Researcher: The surface this antibody Fv covers takes in a helix, several strands and a loop of its target, a DUF6841 domain-containing protein from Rhodospirillales.

The target sequence is: MADEMTAEKAGAFFHTYSEAFAAYDLDRVMDHHDHPLTVVTAAGPQVFPEREQARAFLGAQMEAYRRLGMAWPVPAAAITVAYNHDLVRAEVRWILRSRDGEGIAGWTTIYLLRRAETGWKLAIVVSPEEPQALAALGTPGPASPAV

The starting Fv is: VH: QVQLQESGPGLVKPSETLSLTCTVSGGSIISSDYYWGWIRQPPGKGLEWIGSIDSKGQTNYNPSLKSRVTISVDTSKNQFSLKMNSMTAADTAVYYCAREDEEYNPKGIPYFDKHIIYWGQGTLVTVSS VL: QSALTQPPSVSGAPGQRVAISCTGSSAYVGPGNFVHWYQQLPRTAPKLLIYGRKKRASGVPDRFSGSQSGTSASLVITGLQPEDEADYFCQSDDSWFQILVFGTGTKVTVL

The two are predicted to dock like this:
């Protein structure tokens, strides 16, 4: 029971993930991720075997948000599916807000969460919309992985 | 102007099911991107949100009430309804129906923060043996 | 399970300033949330007063103002009038569960 990823626990996970981005605290953001980390976009999958490789990617993503003036990413309207006690899929609608509360961007991201020894971790991130949305706003994020 | 009016019995016996209906006029339930909600207020106490339903039938409920609440829509009558099972004296309250509005910024990005401009007049429901 | 806490009562003389706080966890009152405020006169339905932290609803006098910082929101009434004697509720929501939460309520008494 204490080990189950309920909808309430998933919400708490993404709230603390949101707080880490809002603080621009790259180490706290990194702590939510598994290693290897896989990121999938329309350009294909990219695998980061260790924390330091993922740091450059997530850092670039964080800097794109900073250029947009993001103060808080709000996780909303989520769908969660538990496959078993160790594996959960989440679809999260993100709304990025400025310091004055205005919505500045939004997209849906799909996550696969895995139970690790130190807690739940993001193992796979699927970004169908974010790279194009960032590029259209003049703040392109990290380069998509090569095919 | 949008107007909302609650209807239903003012007296319910303990353990029975409350059934309330909200009639919407001056606007259409199915042609809007609004949520249609129920809020209650025990006499002399605060407001408690019960739940809401959108035009597609998707519901959201207060977790403390979820096990005994059903909200539904009847698009042919432009109405939405509340059913609450297993009523007790603690459920005695004024029941309001409401339209939940979501604010959008100039770029059309929703805020997901809802507020309520249109409230029904409220109907007192007493649970008495 | 009150996610939003308000003082039970505040009071002031006509013409004075009163402030009503609304506090909660960062999940309900924080940079990612908008807090709204309602006035409820005796035996009437609540009426939207302030939405989106600081925007006044139609017809609301400019002596009512709202603000939000940290894990706290505030409603301020300046130039307090006898007709301002009412109950006041803050409201927020949880975007993850799409639920609405009201504060515990504050009775404003005009002395």
């Amino acid at each position: 029971m204490a080990d189950e990823m309920t909808a309430e626990k998933a919400g708490a996970f993404f709230h603390t993930y949101s707080e880490a981005f809002a603080a621009y605290d790259l180490d706290r953001v990194m702590d939510h991720h598994d290693h290897p980390l896989t990121v999938v976009t329309a350009a294909g999958p990219q695998v980061f075997p260790e924390r330091e490789q993922a740091r450059a990617f997530l850092g670039a993503q964080m800097e794109a948000y900073r250029r947009l003036g993001m103060a808080w990413p709000v996780p909303a309207a989520a769908i969660t599916v538990a496959y078993n006690h160790d594996l959960v899929r989440a679809e999260v609608r993100w709304i990025l807000r400025s310091r004055d509360g205005e919505g500045i961007a939004g997209w849906t991201t799909i996550y696969l969460l895995r139970r690790a020894e130190t807690g739940w971790k993001l193992a796979i991130v699927v970004s169908p919309e974010e790279p194009q949305a960032l590029a259209a706003l003049g703040t392109p994020g990290p380069a998509s992985p090569a095919v | 102007q949008v107007q909302l009016q609650e209807s239903g019995p003012g007296l319910v016996k303990p353990s029975e099911t409350l059934s309330l209906t909200c009639t919407v006029s001056g606007g259409s339930i199915i042609s809007s991107d609004y949520y249609w909600g129920w809020i209650r207020q025990p006499p002399g106490k605060g407001l408690e949100w019960i739940g809401s339903i959108d035009s597609k039938g998707q519901t959201n409920y207060n977790p403390s009430l979820k096990s005994r609440v059903t909200i539904s829509v009847d698009t042919s009558k432009n109405q939405f309804s509340l059913k609450m099972n297993s009523m007790t004296a603690a459920d005695t309250a004024v029941y309001y129906c409401a339209r939940e509005d979501e604010e959008y910024n100039p770029k059309g990005i929703p805020y997901f923060d809802k507020h309520i401009i249109y409230w029904g007049q409220g109907t007192l429901v007493t649970v008495s043996s | 399970q009150s996610a939003l806490t308000q003082p039970p009562s505040v009071s002031g003389a006509p013409g004075q300033r009163v402030a009503i706080s609304c506090t909660g966890s960062s999940a309900y009152v924080g940079p990612g949330n908008f807090v709204h405020w309602y006035q409820q006169l005796p035996r009437t339905a609540p009426k939207l007063l302030i939405y989106g932290r600081k925007k006044r609803a139609s017809g609301v006098p400019d002596r009512f103002s709202g603000s939000q910082s940290g894990t706290s929101a505030s409603l301020v009434i300046t130039g307090l009038q006898p007709e301002d004697e009412a109950d006041y509720f803050c409201q927020s929501d949880d975007s993850w569960f799409q639920i609405l939460v009201f504060g515990t309520g504050t009775k404003v008494t005009v002395l």

Numbering is sequential along each chain, and residues without a VH or VL label are the target's. What lies where?

Modeller: The VL loops cover the helix around A7 to H15 and the strand around P75 to A78. VH CDR-H3 lies over I95, R97 and the loop around E102. All structures and effects here are computed, and none is confirmed by experiment. Each mutant is compared with the working design, the best so far.

Researcher: What does VL A27→Y/F97→W do?

Modeller: Computed binding goes down. VL Y27 packs against H15, which alanine only grazes, but VL W97 keeps A7 and loses phenylalanine's contact with E8. Either replacement could be responsible.

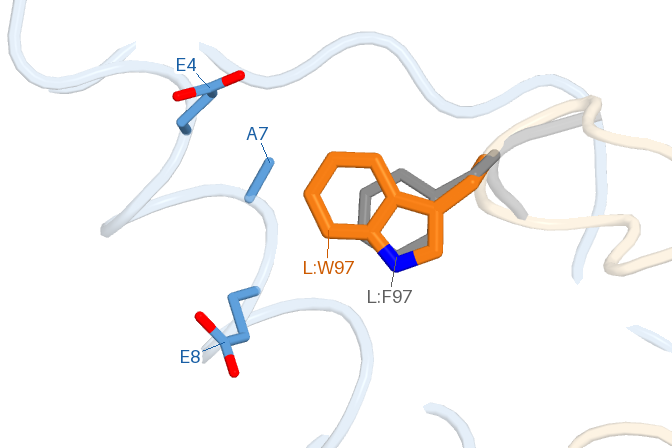
VL F97→W beside target E4, A7 and E8, with the old side chain gray, the new one orange and target residues blue. Dashes in these pictures mark polar contacts in a single prediction; only those that persist from model to model count as bonds in the text.

Researcher: And VH K107→T/D113→N?

Modeller: Computed binding goes down. VH T107 gains a hydrogen bond to the G103 backbone, but neutral VH N113 cannot keep aspartate's salt bridge with R97. That may contribute, though contacts with I95 and E102 also disappear.

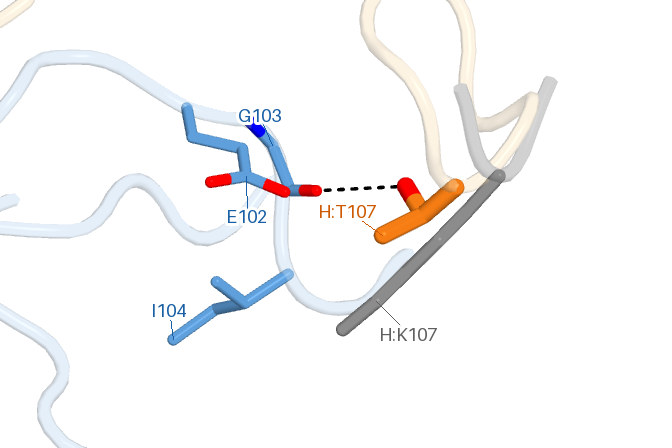
VH K107→T near target E102, G103 and I104.

Researcher: What about VL D94→Y, in CDR-L3?

Modeller: Computed binding goes up, and this becomes the working design. Aspartate has no lasting contact, and tyrosine only brushes G11. The benefit may be indirect: VL W96 gains a backbone hydrogen bond with A78, and VL Q98 settles against A77.

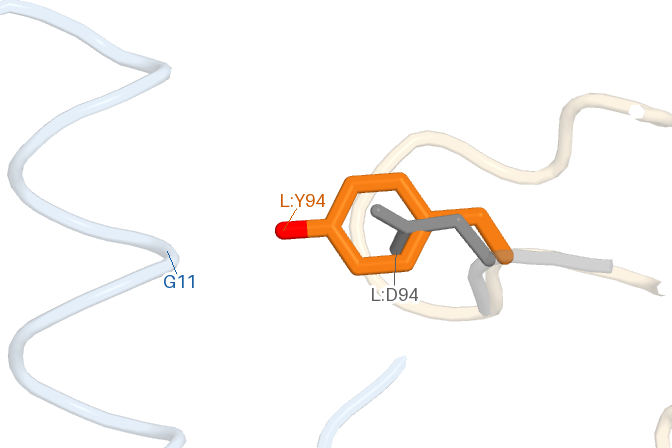
VL D94→Y near target G11.

Researcher: How does VH Y111→S/F112→G/VL N33→S fare?

Modeller: Computed binding goes down sharply, leaving no reliable placement to inspect. The mutant removes the tyrosine side chain that meets E102 and the phenylalanine covering A76 and I95, while VL N33 has no regular contact to lose. Their effects cannot be separated.

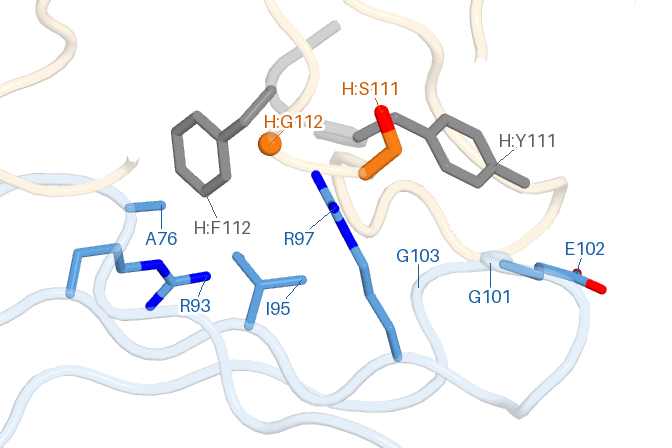
VH Y111→S/F112→G with target A76, I95, R97 and E102.

Researcher: And VH F112→G alone?

Modeller: It sends computed binding far down. Glycine gives up the packing on A76 and I95 and scarcely reaches R97, and VH Y111 loses its hydrogen bond to E102. In this setting, nothing seems to make up for the missing ring.

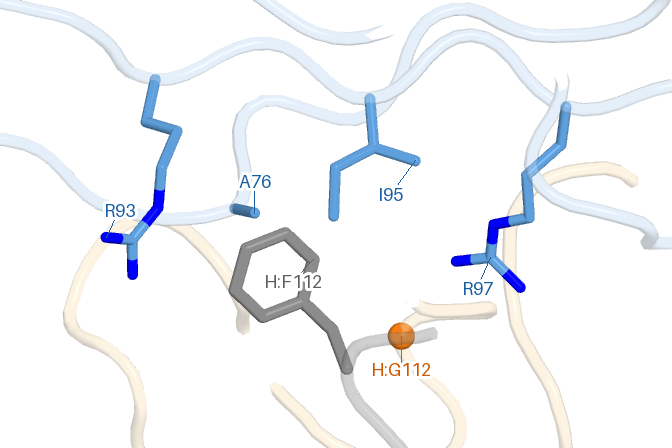
VH F112→G near target A76, I95 and R97.

Researcher: What happens with VH F112→M/VL F97→Y?

Modeller: Computed binding goes down steeply. One ring over A76 and I95 becomes a flexible chain, and another, against A7 and E8, gains a hydroxyl. The predicted complex is too uncertain to show which matters.

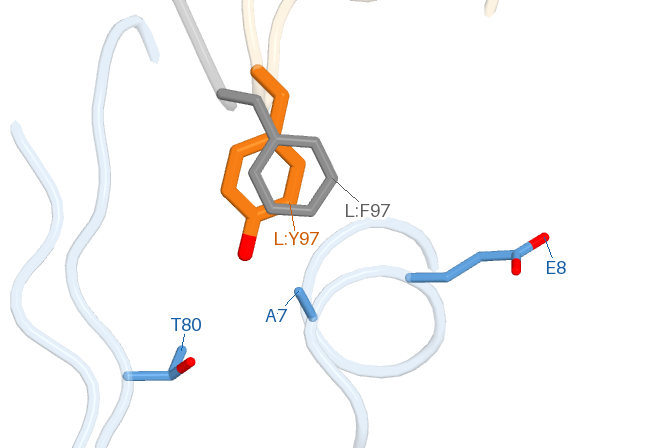
VL F97→Y near target A7, E8 and T80.

Researcher: What about VL W96→F?

Modeller: Computed binding goes far down, with no dependable docking. Tryptophan sits between helix and strands, against A10, G11, F14, P75, A78 and V92, and hydrogen-bonds to the A7 backbone. Phenylalanine is smaller and lacks the ring NH, so it probably loses both fit and bond.

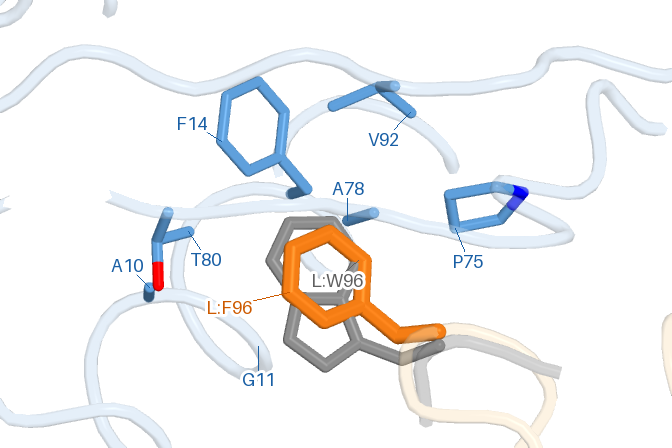
VL W96→F among target A10, F14, P75 and V92.

Researcher: And VH N105→D/F112→M?

Modeller: Computed binding holds about level, so the working design stays. VH D105 keeps the G103 backbone bond but brings negative charge near E102. VH M112 packs against V74 and I95, suggesting that methionine can serve on this hydrophobic patch, at least in this pairing.

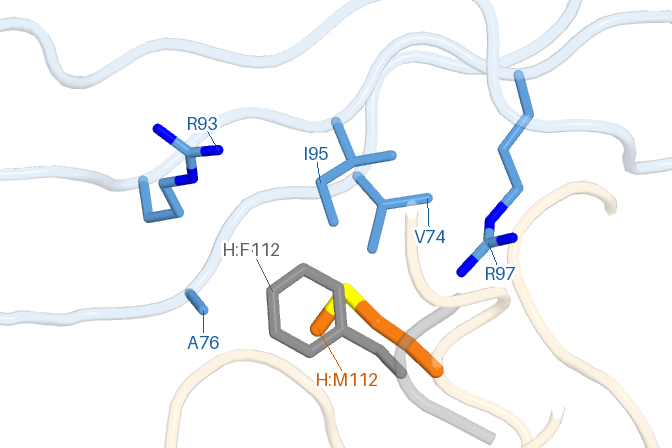
VH F112→M near target V74, A76 and I95.

Researcher: What comes of VH P110→Y/F112→W/VL W96→L?

Modeller: Computed binding goes down heavily, and the Fv has no trustworthy position. Two larger rings arrive near I95, while leucine replaces the tryptophan between helix and strands. Losing that tryptophan might suffice, but crowding could also contribute.

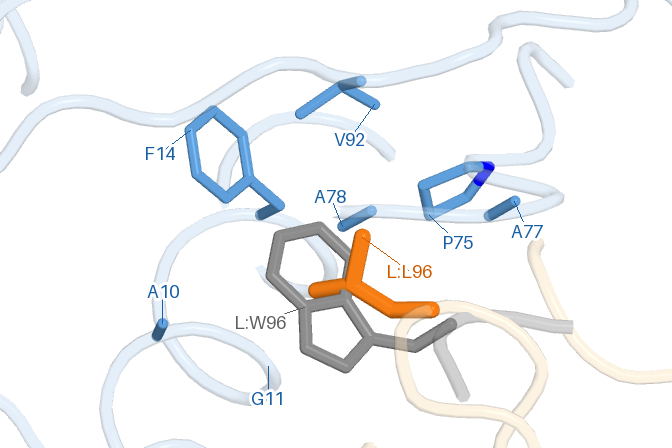
VL W96→L among target A10, F14, P75 and V92.

Researcher: And VL W96→V by itself?

Modeller: Again computed binding goes far down, without a credible arrangement of the complex. Valine is hydrophobic but presumably too short to span the site, and its side chain cannot hydrogen-bond to A7.

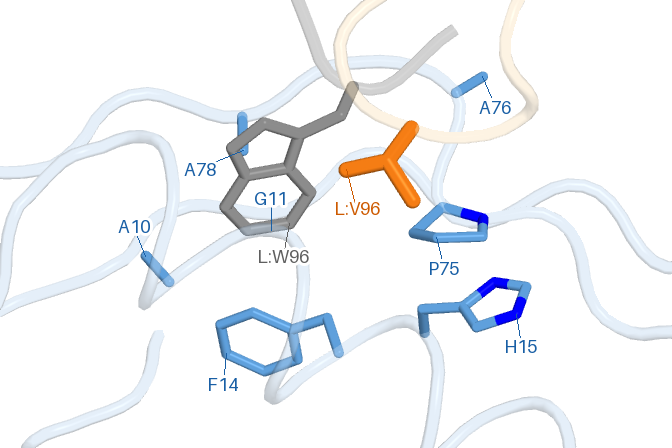
VL W96→V near target A10, F14 and P75.

Researcher: How about VH E103→D/F112→G/VL D93→F?

Modeller: Computed binding is essentially unchanged, and the mutant is not kept. VH G112 loses the ring's packing but now hydrogen-bonds to R97 through its backbone, which may compensate. The other two positions make no consistent target contact before or after, so how they offset glycine's cost is unclear.

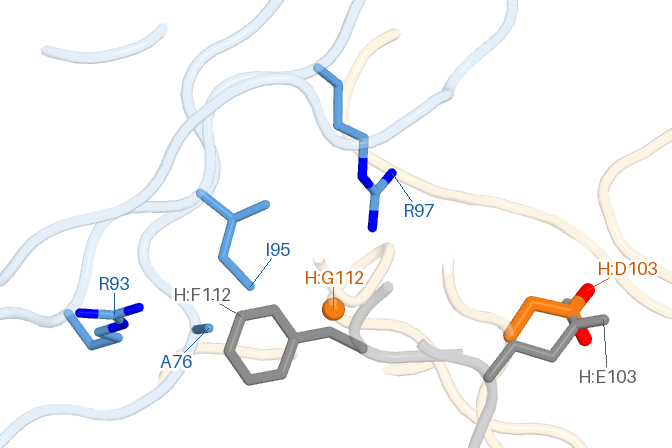
VH E103→D/F112→G with target A76, I95 and R97.

Researcher: What does VH Y111→S/VL F34→L do?

Modeller: Computed binding goes up, and both replacements enter the working design. VH S111 keeps the backbone bond to R97 but leaves E102, which forms a salt bridge with VL K55. VL L34 packs against G101 as well as R97. Smaller side chains may let this loop sit more comfortably, though neither earns the credit alone.

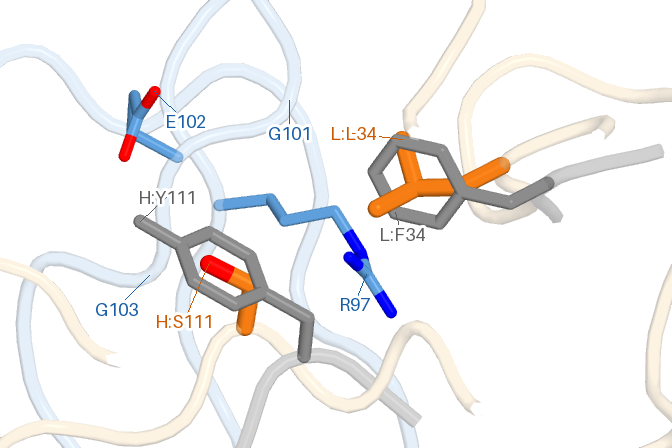
VH Y111→S/VL F34→L near target R97, G101 and E102.

Researcher: And VH F112→G/K114→R/VL A27→L?

Modeller: Computed binding goes up, and all three are carried forward. VH G112 trades packing on A76 and I95 for a backbone bond to R97, and VL G32 bonds to R97 too. VL L27 rests against H15, which alanine hardly reaches. Together these may outweigh losses that include the VL K55 salt bridge. Neither lysine nor arginine at VH 114 holds a target contact.

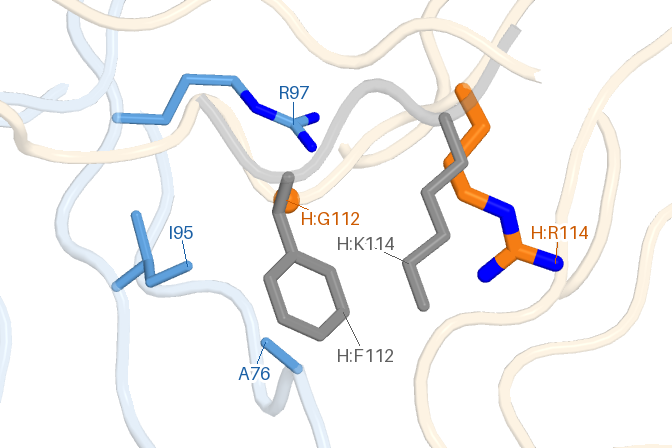
VH F112→G/K114→R with target A76, I95 and R97.

Researcher: What about VH N105→T/P110→S/VL L27→V?

Modeller: Computed binding goes down. VH T105 touches G103 without asparagine's hydrogen bond, and VH S110 swaps packing on I95 for a backbone bond to R93. VL V27 still meets H15. VH I109 and VH S111 also lose contacts, suggesting that CDR-H3 shifts.

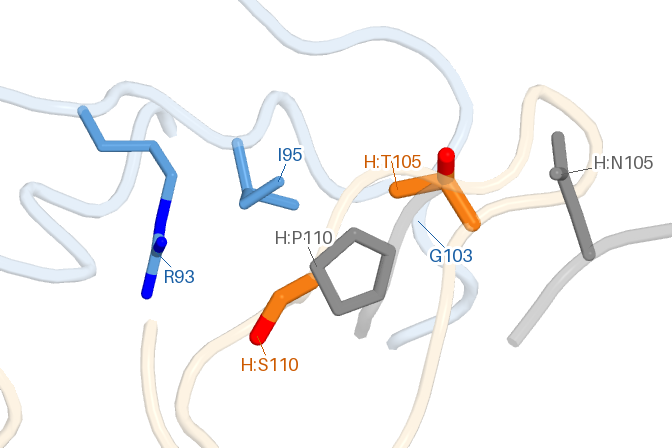
VH N105→T/P110→S near target R93, I95 and G103, with the old binder laid onto the new pose.

Researcher: And VH I109→N?

Modeller: That takes computed binding down. Isoleucine lies across G103, I104 and A105, whereas asparagine contacts only I104, adding a hydrogen bond to its backbone. Broad nonpolar coverage appears to be worth more here.

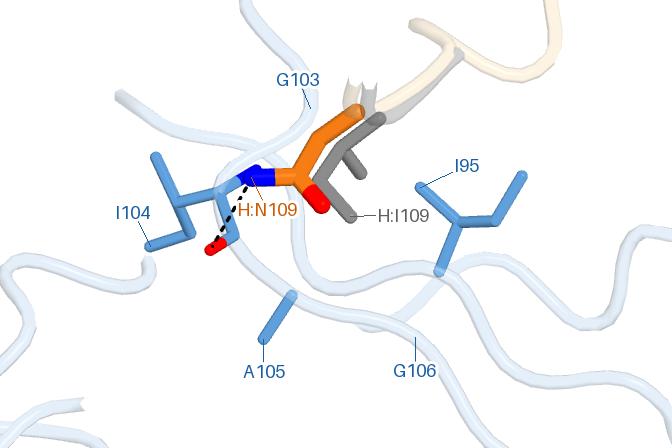
VH I109→N beside target G103, I104 and A105.

Researcher: What happens on reverting with VL Y94→D?

Modeller: Computed binding goes down, despite a new salt bridge between VL K54 and D100. Tyrosine's light contacts with E8, G11 and A12 vanish. They explain little, but both directions of this replacement favor tyrosine, perhaps partly because it avoids negative charge near E8.

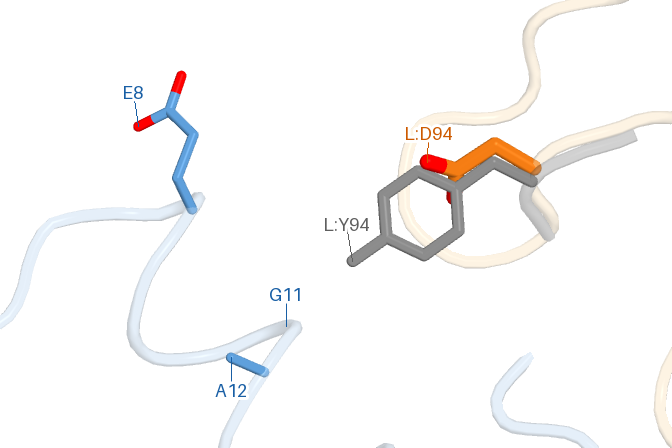
VL Y94→D near target E8, G11 and A12.

Researcher: And VH I109→G/P110→N?

Modeller: Computed binding goes down. VH G109 abandons G103 to A105, and VH N110 only skims I95, where proline packs. New polar contacts, from VL R53 to R99 and VL K55 to E102, apparently do not repay that loss.

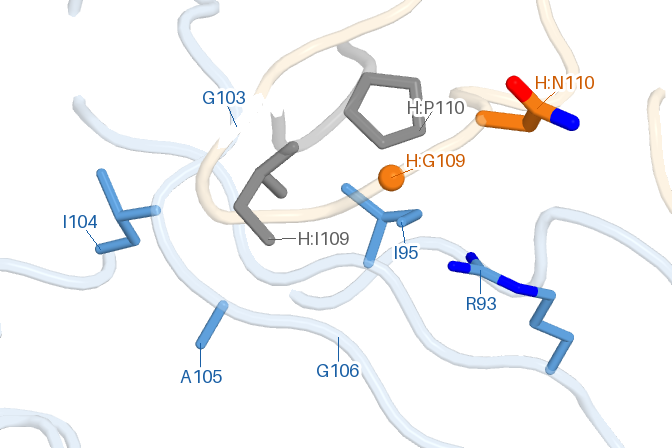
VH I109→G/P110→N near target I95, G103, I104 and A105.

Researcher: Which design is best overall?

Modeller: The one carrying VH Y111→S/F112→G/K114→R/VL A27→L/F34→L/D94→Y. Its computed binding is far above the start's, and its interface is predicted with confidence.

Its sequence is: VH: QVQLQESGPGLVKPSETLSLTCTVSGGSIISSDYYWGWIRQPPGKGLEWIGSIDSKGQTNYNPSLKSRVTISVDTSKNQFSLKMNSMTAADTAVYYCAREDEEYNPKGIPSGDRHIIYWGQGTLVTVSS VL: QSALTQPPSVSGAPGQRVAISCTGSSLYVGPGNLVHWYQQLPRTAPKLLIYGRKKRASGVPDRFSGSQSGTSASLVITGLQPEDEADYFCQSDYSWFQILVFGTGTKVTVL

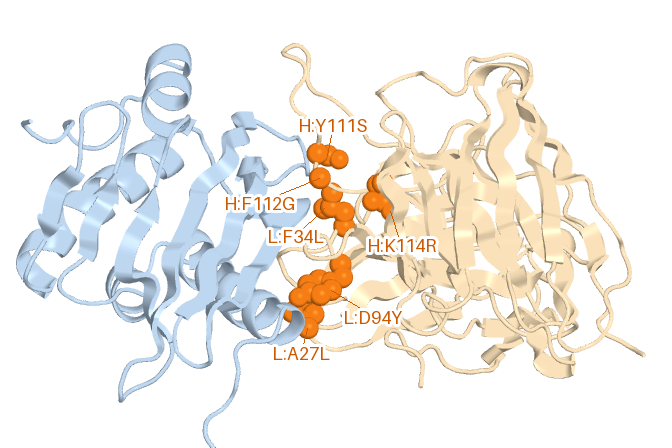
The final complex, with the target pale blue, the binder pale orange and side chains that differ from the start as orange spheres.

Researcher: What does this target want from a binder?

Modeller: The predictions favor tryptophan at VL 96, filling the space between helix and strands and bonding to A7, with tyrosine nearby at VL 94. They favor hydrophobic packing from VH I109 across G103 to A105. The best design also has VH P110 on I95, VL F97 on A7 and E8, VL L27 on H15, VL L34 on R97 and G101, and VH N105 bonding to G103, though their replacements come only in combinations.

R97 is held by backbone hydrogen bonds from VH S111, VH G112 and VL G32. Glycine at VH 112 depends on its setting: it is tolerated only in mutants where it makes that bond. The predictions argue against shrinking VL W96, putting aspartate at VL 94, and trading the packing at VH 109 for a polar contact.